# Editing a minibinder against an Immunity protein 30 domain-containing protein

The target is an Immunity protein 30 domain-containing protein from Chamaesiphon.

Target sequence: MLDKEKIVKIINEIDSLFIEDTRYPIFWNQLTQLLSEDEQETIDFLDSCNDENIINNISSIFDNISSNLQSNKFIKCLKRLEIKFPNLLLYPMIEAAVYSMET

Starting binder sequence: RRRRRRFIANRLTFLYKRYFSEGREEELREILESRGMGEVFELLERFIEAGSEEEQFEAFEEIAESEKIVEALRVLEEYQQ

The two are predicted to dock like this:
């Protein structure tokens, strides 16, 4: 089952780091792993999320998640997020996720 | 390295969108221009004002490739305090 509390904790850690911190890849990998474990649970989490900061942080790894899931359903979820959060201007991150899928 | 630059760009644009929604974009322009980063501000404006997904993507990539992006983020984070 998706550990929503851990996702939020990791995002809070990321938000607290100075930009020069060398631990960013550790946290990005942890988020990627958690959000790649179960396609439907990840989609359900993202669809239900109303926190722009959480969505924006996760958008930085949309391509890594997409690379792991290889899922058109995930891409459709991301496009719903783009509509739900027009101010986040998510298209560049979504395009990277599309590019991460094998043809 | 590319991952880090795109992450920094994503954080910078998020902060800019916050300032923009609060009507503080001119305040931000003055700060960035005074520090020699006026070109970063112009890119941020292009990103926000992009009229198509293609333009949005292109502006974001230019932001991520900017040599001053790390310094710009530091300035905005300090100012936000």
């Amino acid at each position: 089952m998706l550990d929503k509390e851990k996702i939020v904790k990791i995002i809070n850690e990321i938000d607290s780091l100075f930009i020069e911190d060398t631990r960013y890849p550790i946290f990005w990998n942890q988020l990627t792993q958690l959000l790649s474990e179960d396609e439907q649970e990840t989609i359900d989490f993202l669809d239900s999320c109303n926190d722009e900061n959480i969505i924006n942080n996760i958008s930085s790894i949309f391509d890594n998640i997409s690379s792991n899931l290889q899922s058109n359903k995930f891409i459709k979820c991301l496009k719903r997020l783009e509509i739900k959060f027009p101010n986040l201007l998510l298209y560049p991150m979504i395009e990277a996720a599309v590019y991460s899928m094998e043809t | 390295r590319r991952r880090r630059r795109r992450f920094i760009a994503n954080r910078l644009t998020f902060l800019y969108k916050r300032y923009f929604s609060e009507g503080r974009e001119e305040e931000l322009r003055e700060i960035l221009e005074s520090r020699g980063m006026g070109e970063v501000f112009e890119l941020l404006e292009r990103f926000i004002e992009a009229g198509s997904e293609e333009e949005q993507f292109e502006a974001f990539e230019e932001i991520a490739e900017s040599e001053k992006i790390v310094e710009a983020l530091r300035v905005l984070e300090e100012y936000q305090q």

Every structure and every effect on binding described here is computed, not measured.

## Step 1: Arg4→Tyr

Binder Arg4, in helix 1, rests against target Trp28 and hydrogen-bonds to the backbone of target Ile19. Replacing it with tyrosine is predicted to be helpful, and the variant becomes the template, the best design so far and the one on which further edits are made.

Tyr4 keeps both contacts and adds packing against target Ile19 and Tyr24, while binder Val70 now meets target Glu20. A ring probably suits this largely nonpolar patch better than a flexible, charged chain.

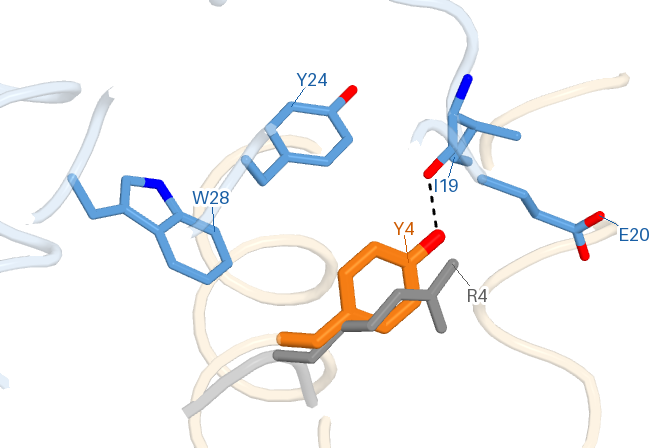
Arg4→Tyr beside target Ile19, Glu20, Tyr24 and Trp28, with the old side chain gray, the new one orange and the target's residues blue. Here and below, any dashes link polar atoms that lie close in one sampled model; a bond that most other predictions lack is treated as absent in the text.

## Step 2: Ile8→His + Gln56→Trp + Val70→Asn + Arg74→Asn

Binder Ile8, Val70 and Arg74 all touch target Ile19, and the last two also reach target Glu20, Arg74 through a salt bridge. Binder Gln56, in helix 4, contacts target Leu89, Pro92 and the Tyr91 backbone.

The combination is predicted to be very harmful and is dropped. The variant cannot be placed reliably on the target, so its contacts offer no explanation. Surrounding Ile19 with polar groups may contribute, as may the bulk of tryptophan.

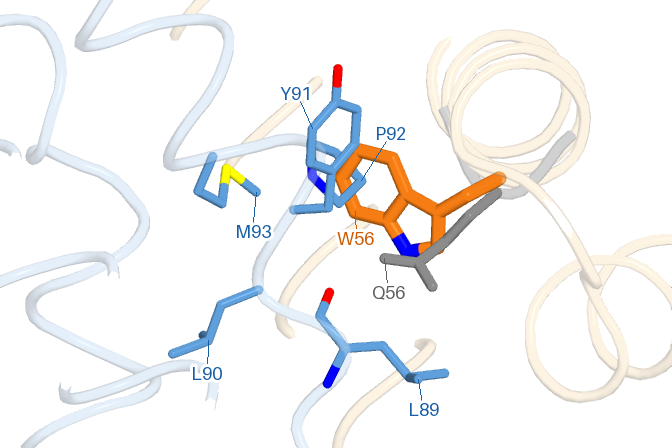
Gln56→Trp, with the variant laid onto the template's pose, near target residues Leu89 to Met93.

## Step 3: Phe7→Tyr + Ile48→Ala

Binder Phe7 nestles among target Ile14, Tyr24 and Trp28, whereas binder Ile48, in helix 3, only grazes target Leu89. This pair is predicted to be strongly harmful, and the template stands.

No dependable model of the complex emerges. The added hydroxyl may be costly to bury, or alanine may loosen the binder's own fold.

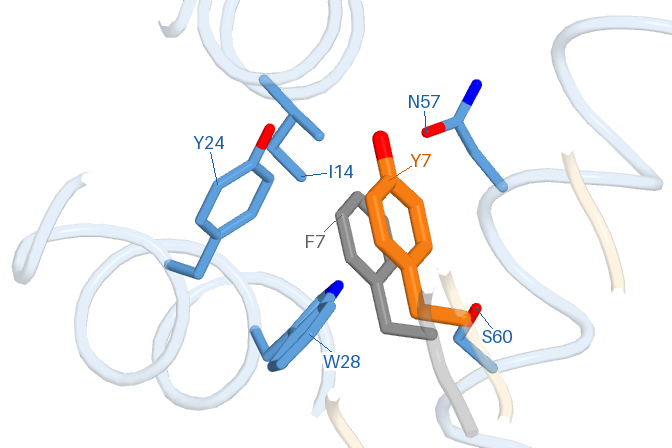
Phe7→Tyr among target Ile14, Tyr24, Trp28, Asn57 and Ser60.

## Step 4: Asn10→Leu + Leu73→Tyr

Binder Asn10 touches target Met93 and hydrogen-bonds to target Ser59, Ser60 and the Asn56 backbone. Binder Leu73, in helix 5, leans on target Ile19. Together the edits are predicted to be very harmful and are discarded.

Leu10 lies against Ser60 and Met93 without hydrogen bonds. Tyr73 still touches Ile19, but binder Tyr4 moves its hydrogen bond from the backbone of Ile19 to that of target Glu20. The larger ring may disturb this loop, although neither edit is tested alone.

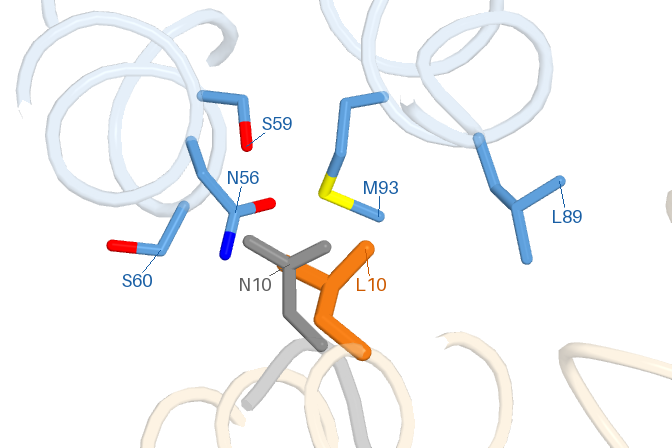
Asn10→Leu beside target Asn56, Ser59, Ser60 and Met93.

## Step 5: Glu53→Asp

Binder Glu53, in helix 4, sits against target Tyr91, close to the like charge of target Glu82. Shortening it to aspartate is predicted to be harmless, but with no gain the template keeps glutamate.

Asp53 has the same neighbors and the same charge, so any repulsion presumably remains.

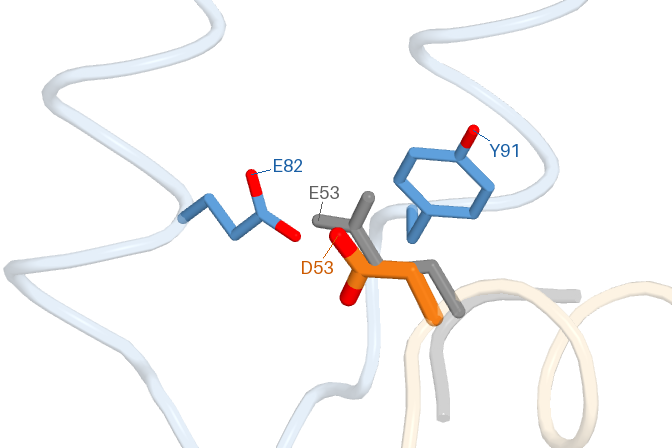
Glu53→Asp next to target Glu82 and Tyr91.

## Step 6: Phe14→Gln + Glu53→Arg

Binder Phe14, in helix 1, covers target Glu52, Asn53, Asn56 and Leu88, a mostly polar surface. Binder Glu53 still faces target Glu82 and Tyr91. Changing both is predicted to be helpful, and both edits enter the template.

Gln14 stays against Leu88 and hydrogen-bonds to its backbone and to Asn56. Arg53 keeps the Tyr91 contact and forms a salt bridge with Glu82. Each seems a better chemical match to its surroundings, but the credit cannot be divided.

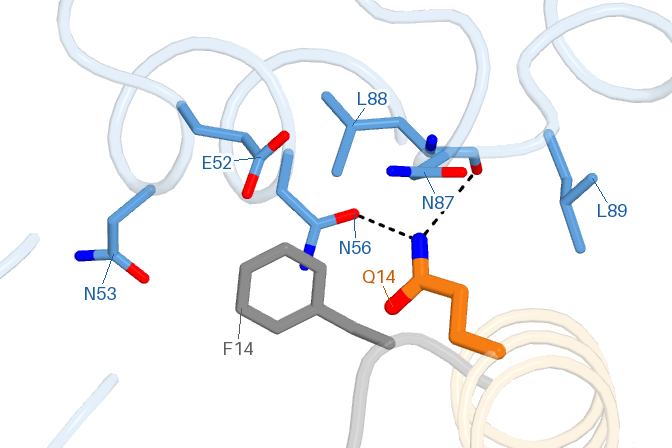
Phe14→Gln near target Glu52, Asn53, Asn56 and Leu88.

## Step 7: Lys17→Ile + Phe60→Leu

Binder Lys17 hydrogen-bonds to target Asn87 and lies along target Leu89. Binder Phe60, in helix 4, spans target Pro92 and Met93. The change is predicted to be severely harmful and is not kept.

Ile17 retains only Leu89, and Leu60 only Pro92. Leucine may be too small to cover the surface that the ring did, though the edit at 17 may contribute.

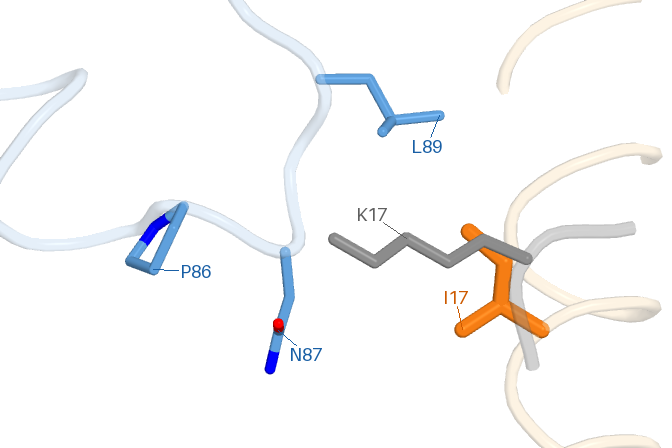
Lys17→Ile beside target Pro86, Asn87 and Leu89.

## Step 8: Phe60→Met + Leu73→Glu

Both binder residues make nonpolar contacts, Phe60 with target Pro92 and Met93, and Leu73 with target Ile19. Replacing them is predicted to be very harmful, so both stay.

Met60 fails to reach Met93. Glu73 still touches Ile19 but brings a negative charge near target Glu20, and binder Tyr4 again loses its hydrogen bond to Ile19. Lost packing and repulsion are both plausible causes.

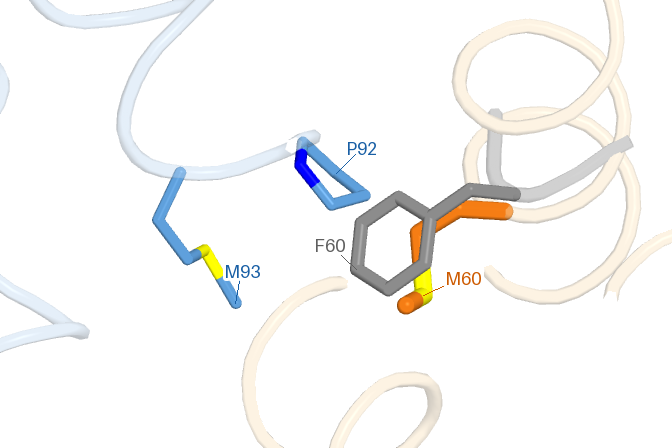
Phe60→Met against target Pro92 and Met93.

## Step 9: Lys17→Arg + Gln56→Lys

Binder Lys17 contacts target Asn87 and Leu89, while binder Gln56 by now only brushes target Tyr91. These edits are predicted to be harmful and are set aside.

Arg17 keeps Leu89 and hydrogen-bonds to the backbone of target Pro86 instead of Asn87. Lys56 finds no lasting partner. Such small differences do not clearly explain the result.

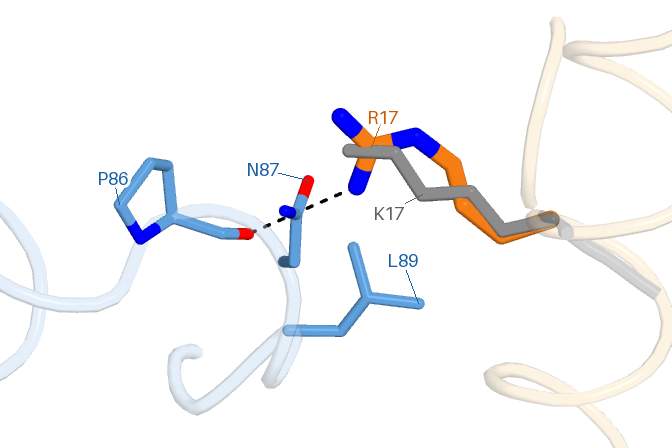
Lys17→Arg near target Pro86, Asn87 and Leu89.

## Step 10: Phe7→Met

The ring of binder Phe7 presses against target Tyr24 and Trp28. Methionine here is predicted to be harmless, with too little difference to change the template.

Met7 touches both rings, although binder Arg6 slips off target Met93. Position 7 apparently accepts a sizeable nonpolar side chain that is not aromatic.

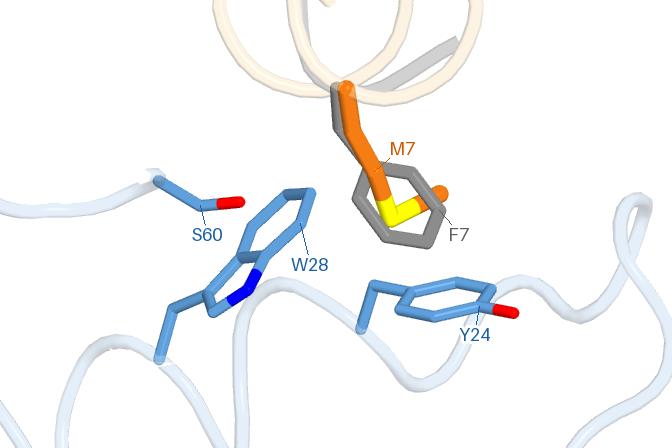
Phe7→Met beside target Tyr24, Trp28 and Ser60.

## Step 11: Phe7→Trp + Thr13→His + Gln14→Ser + Lys17→Arg

Along binder helix 1, Phe7 meets target Tyr24 and Trp28, Thr13 skims target Leu89, Gln14 hydrogen-bonds to target Asn56 and Leu88, and Lys17 contacts target Asn87 and Leu89. The set is predicted to be highly harmful and is rejected.

Trp7 extends to target Ile19 and Glu20, and His13 reaches Asn56 and Leu88, but Ser14 and Arg17 lose their hold and the binder shifts. Added bulk may push the helix out of place just as the anchor at 14 is removed.

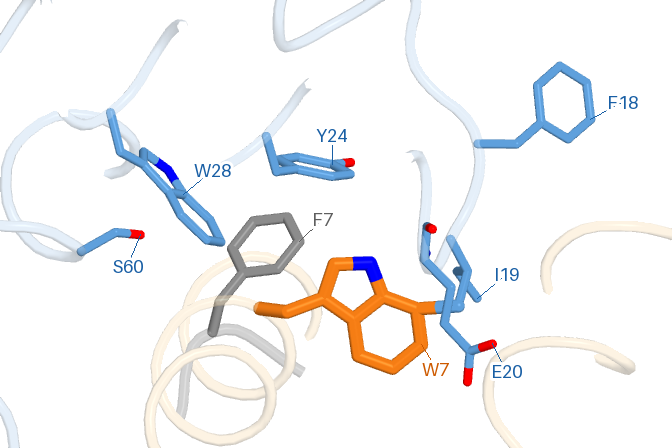
Phe7→Trp among target Ile19, Glu20, Tyr24 and Trp28.

## Step 12: Lys17→Phe + Arg53→Leu + Phe60→Leu + Glu77→Met

On the binder, Lys17 contacts target Asn87 and Leu89, Arg53 target Glu82 and Tyr91, and Phe60 target Pro92 and Met93. Binder Glu77 has no regular partner across the interface. Predicted to be very harmful, this variant goes no further.

Phe17 lies against the same neighbors without a hydrogen bond, Leu53 gives up the salt bridge, Leu60 again misses Met93, and Met77 adds no contact. Extra hydrophobicity seems a poor substitute for specific pairings.

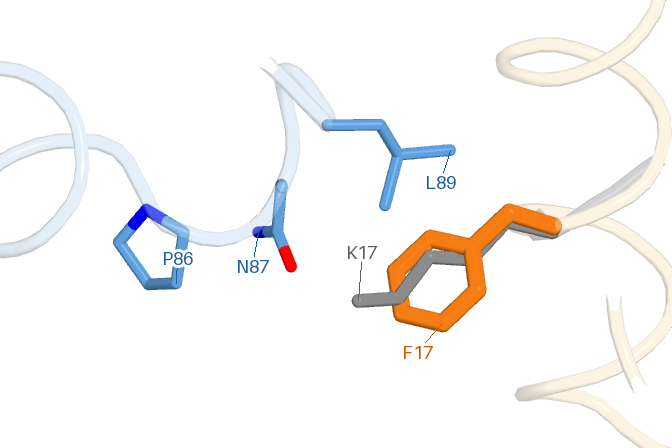
Lys17→Phe next to target Pro86, Asn87 and Leu89.

## Step 13: Arg6→Met

Binder Arg6, in helix 1, lies against target Met93. On its own, the switch to methionine is predicted to be strongly harmful, and arginine stays.

Met6 only grazes target Pro92 and Met93, and binder Gln14 lets go of target Leu88. Losing the Met93 contact is tolerated in step 10, so the cause more likely lies in arginine's charge, with target Asp63 nearby, or in how the helix sits.

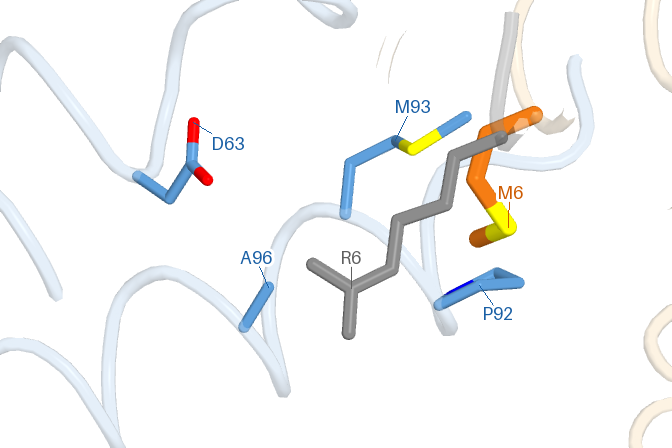
Arg6→Met near target Asp63, Pro92, Met93 and Ala96.

## Step 14: Arg3→Gly + Lys17→Tyr + Arg53→Met + Phe57→Asp

Binder Arg3 engages target Trp28, Ser60 and Asn64 and forms a salt bridge with target Asp63. Binder Lys17 hydrogen-bonds to target Asn87, binder Arg53 pairs with target Glu82, and binder Phe57 rests on target Pro92, Glu95 and Tyr99. The combination is predicted to be harmful, leaving the template unchanged.

Gly3 keeps only a faint touch on Trp28, and Asp57 disengages. Tyr17 and Met53 still pack but lose their polar partners. The cost is probably spread over several sites.

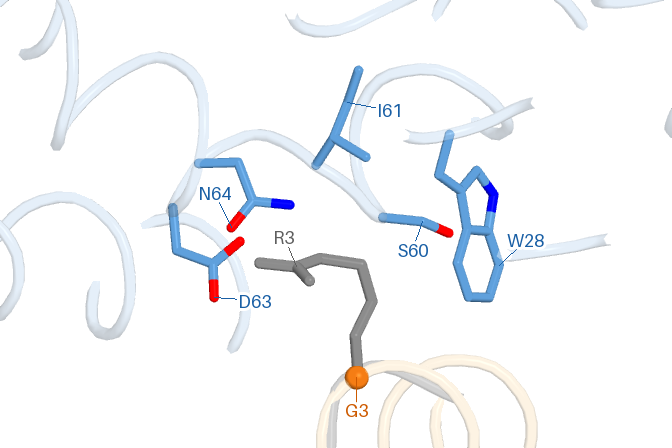
Arg3→Gly beside target Trp28, Ser60, Asp63 and Asn64.

## Step 15: Arg3→Asn + Phe7→Met + Asn10→Leu + Lys17→Ala

In binder helix 1, Arg3 contacts target Trp28, Ser60, Asp63 and Asn64; Phe7, target Tyr24 and Trp28; Asn10, target Asn56 and Met93; and Lys17, target Asn87 and Leu89. This set is predicted to be helpful, and all four edits join the template.

Asn3 keeps Trp28 and hydrogen-bonds to Asp63 and the Ser60 backbone, while binder Arg6 takes over the salt bridge with Asp63. Met7 holds both rings, Leu10 touches Met93, and Ala17 hardly reaches Leu89.

The handover at Asp63 may underlie the gain, but no edit is isolated. Because Leu10 is acceptable here, Tyr73 becomes the likelier cause of the loss in step 4, although the templates differ.

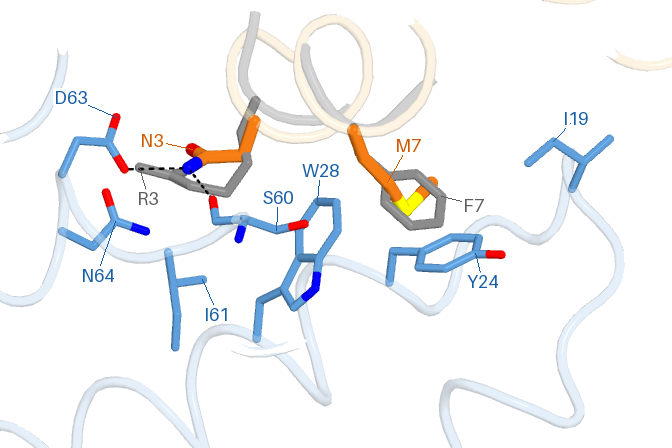
Arg3→Asn + Phe7→Met among target Tyr24, Trp28, Ser60, Asp63 and Asn64.

## Step 16: Val70→Asp

Binder Val70, in helix 5, sits against target Glu20. Aspartate in its place is predicted to be harmful, so valine remains.

Asp70 makes no persistent contact, and binder Ile8 comes away from target Ile19. Repulsion from Glu20 is a likely reason, echoing Glu73 in step 8.

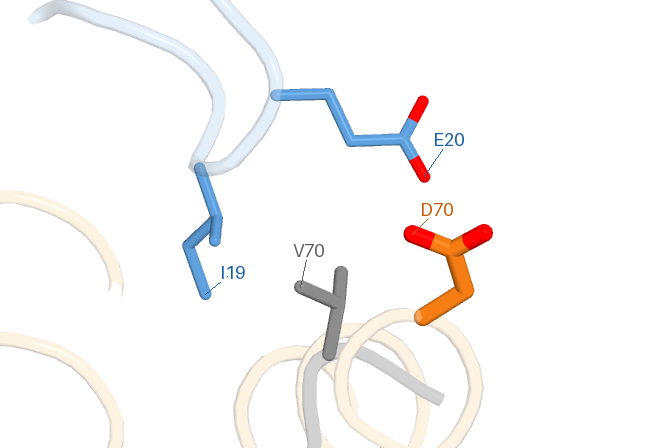
Val70→Asp beside target Ile19 and Glu20.

## Step 17: Asn3→Ser + Gln14→Asn

Binder Asn3 touches target Trp28 and hydrogen-bonds to target Ser60 and Asp63, while binder Gln14 bridges target Asn56 and Leu88. Shortening both is predicted to be very harmful, and neither edit is adopted.

Ser3 makes only glancing contacts, and Asn14 keeps Asn56 but loses Leu88. Polarity alone seems insufficient, since a side chain must also reach its partners.

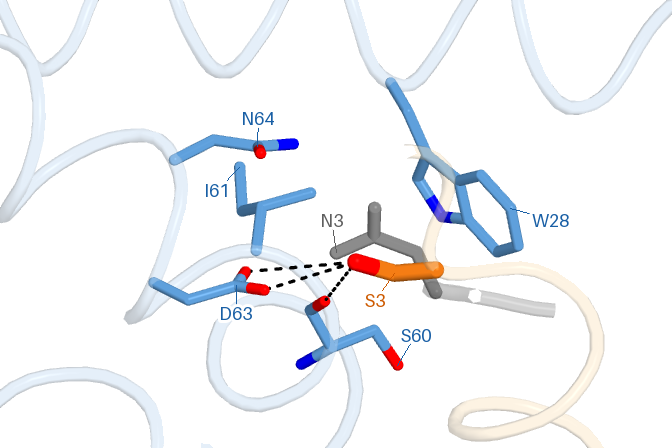
Asn3→Ser near target Trp28, Ser60, Asp63 and Asn64.

## Step 18: Phe47→Tyr

Binder Phe47, in helix 3, touches target Pro92. Adding a hydroxyl is predicted to be harmless but brings no advantage, so the template stands.

Tyr47 only skims target Leu89 and Pro92, which suggests that this contact contributes little.

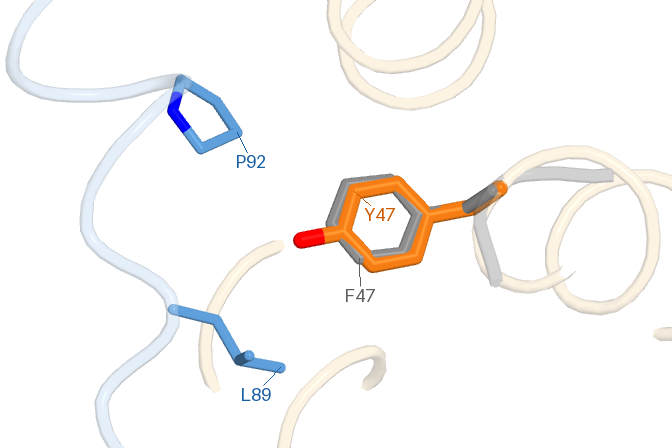
Phe47→Tyr next to target Leu89 and Pro92.

## Step 19: Met7→Ala + Gln14→Leu + Gln56→Val + Phe57→Tyr

On the binder, Met7 meets target Tyr24 and Trp28, Gln14 hydrogen-bonds to target Asn56 and Leu88, Gln56 brushes target Tyr91, and Phe57 covers target Pro92, Glu95 and Tyr99. The edits are predicted to be severely harmful and are dropped.

The binder's placement is too uncertain to read contacts from. Removing both the bulk at 7 and the hydrogen bonds at 14 may unseat helix 1.

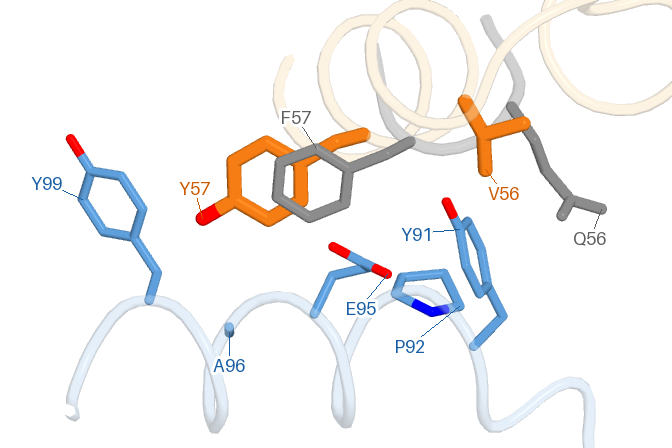
Phe57→Tyr + Gln56→Val near target Tyr91, Pro92, Glu95 and Tyr99.

## The final design

The best design is the template from step 15, predicted to bind far better than the start. It carries Arg3→Asn + Arg4→Tyr + Phe7→Met + Asn10→Leu + Phe14→Gln + Lys17→Ala + Glu53→Arg, and its interface is modelled with confidence.

Final binder sequence: RRNYRRMIALRLTQLYARYFSEGREEELREILESRGMGEVFELLERFIEAGSREEQFEAFEEIAESEKIVEALRVLEEYQQ

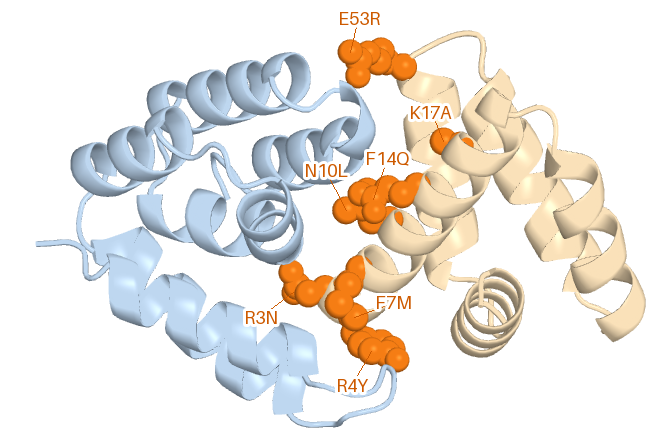
The whole final complex, with the target pale blue, the binder pale orange and the side chains that differ from the start as orange spheres.

## What this target wants from a binder

Around target Ile19, Tyr24 and Trp28, the predictions favor nonpolar cover: tyrosine at binder position 4, methionine or phenylalanine at 7, and the aliphatic Ile8, Val70 and Leu73 along the target's Ile19–Glu20 loop. Tyr4 is the only gain traced to a single edit. Around target Pro92 and Met93, they favor keeping binder Phe57 and Phe60, though that evidence comes from combined edits.

At polar sites, they favor matching charge and sufficient reach: binder Asn3 and Arg6 at target Asp63, binder Gln14 between target Asn56 and Leu88, and binder Arg53 opposite target Glu82. Binder positions 10, 17 and 47 appear to have some latitude, accepting leucine, alanine and tyrosine respectively.

The predictions argue against replacing binder Arg6 with methionine or placing an acid near target Glu20. With less certainty, they also disfavor shortening the binder's side chains at 3 and 14, putting tyrosine, tryptophan or alanine at 7, and giving up the ring at 60.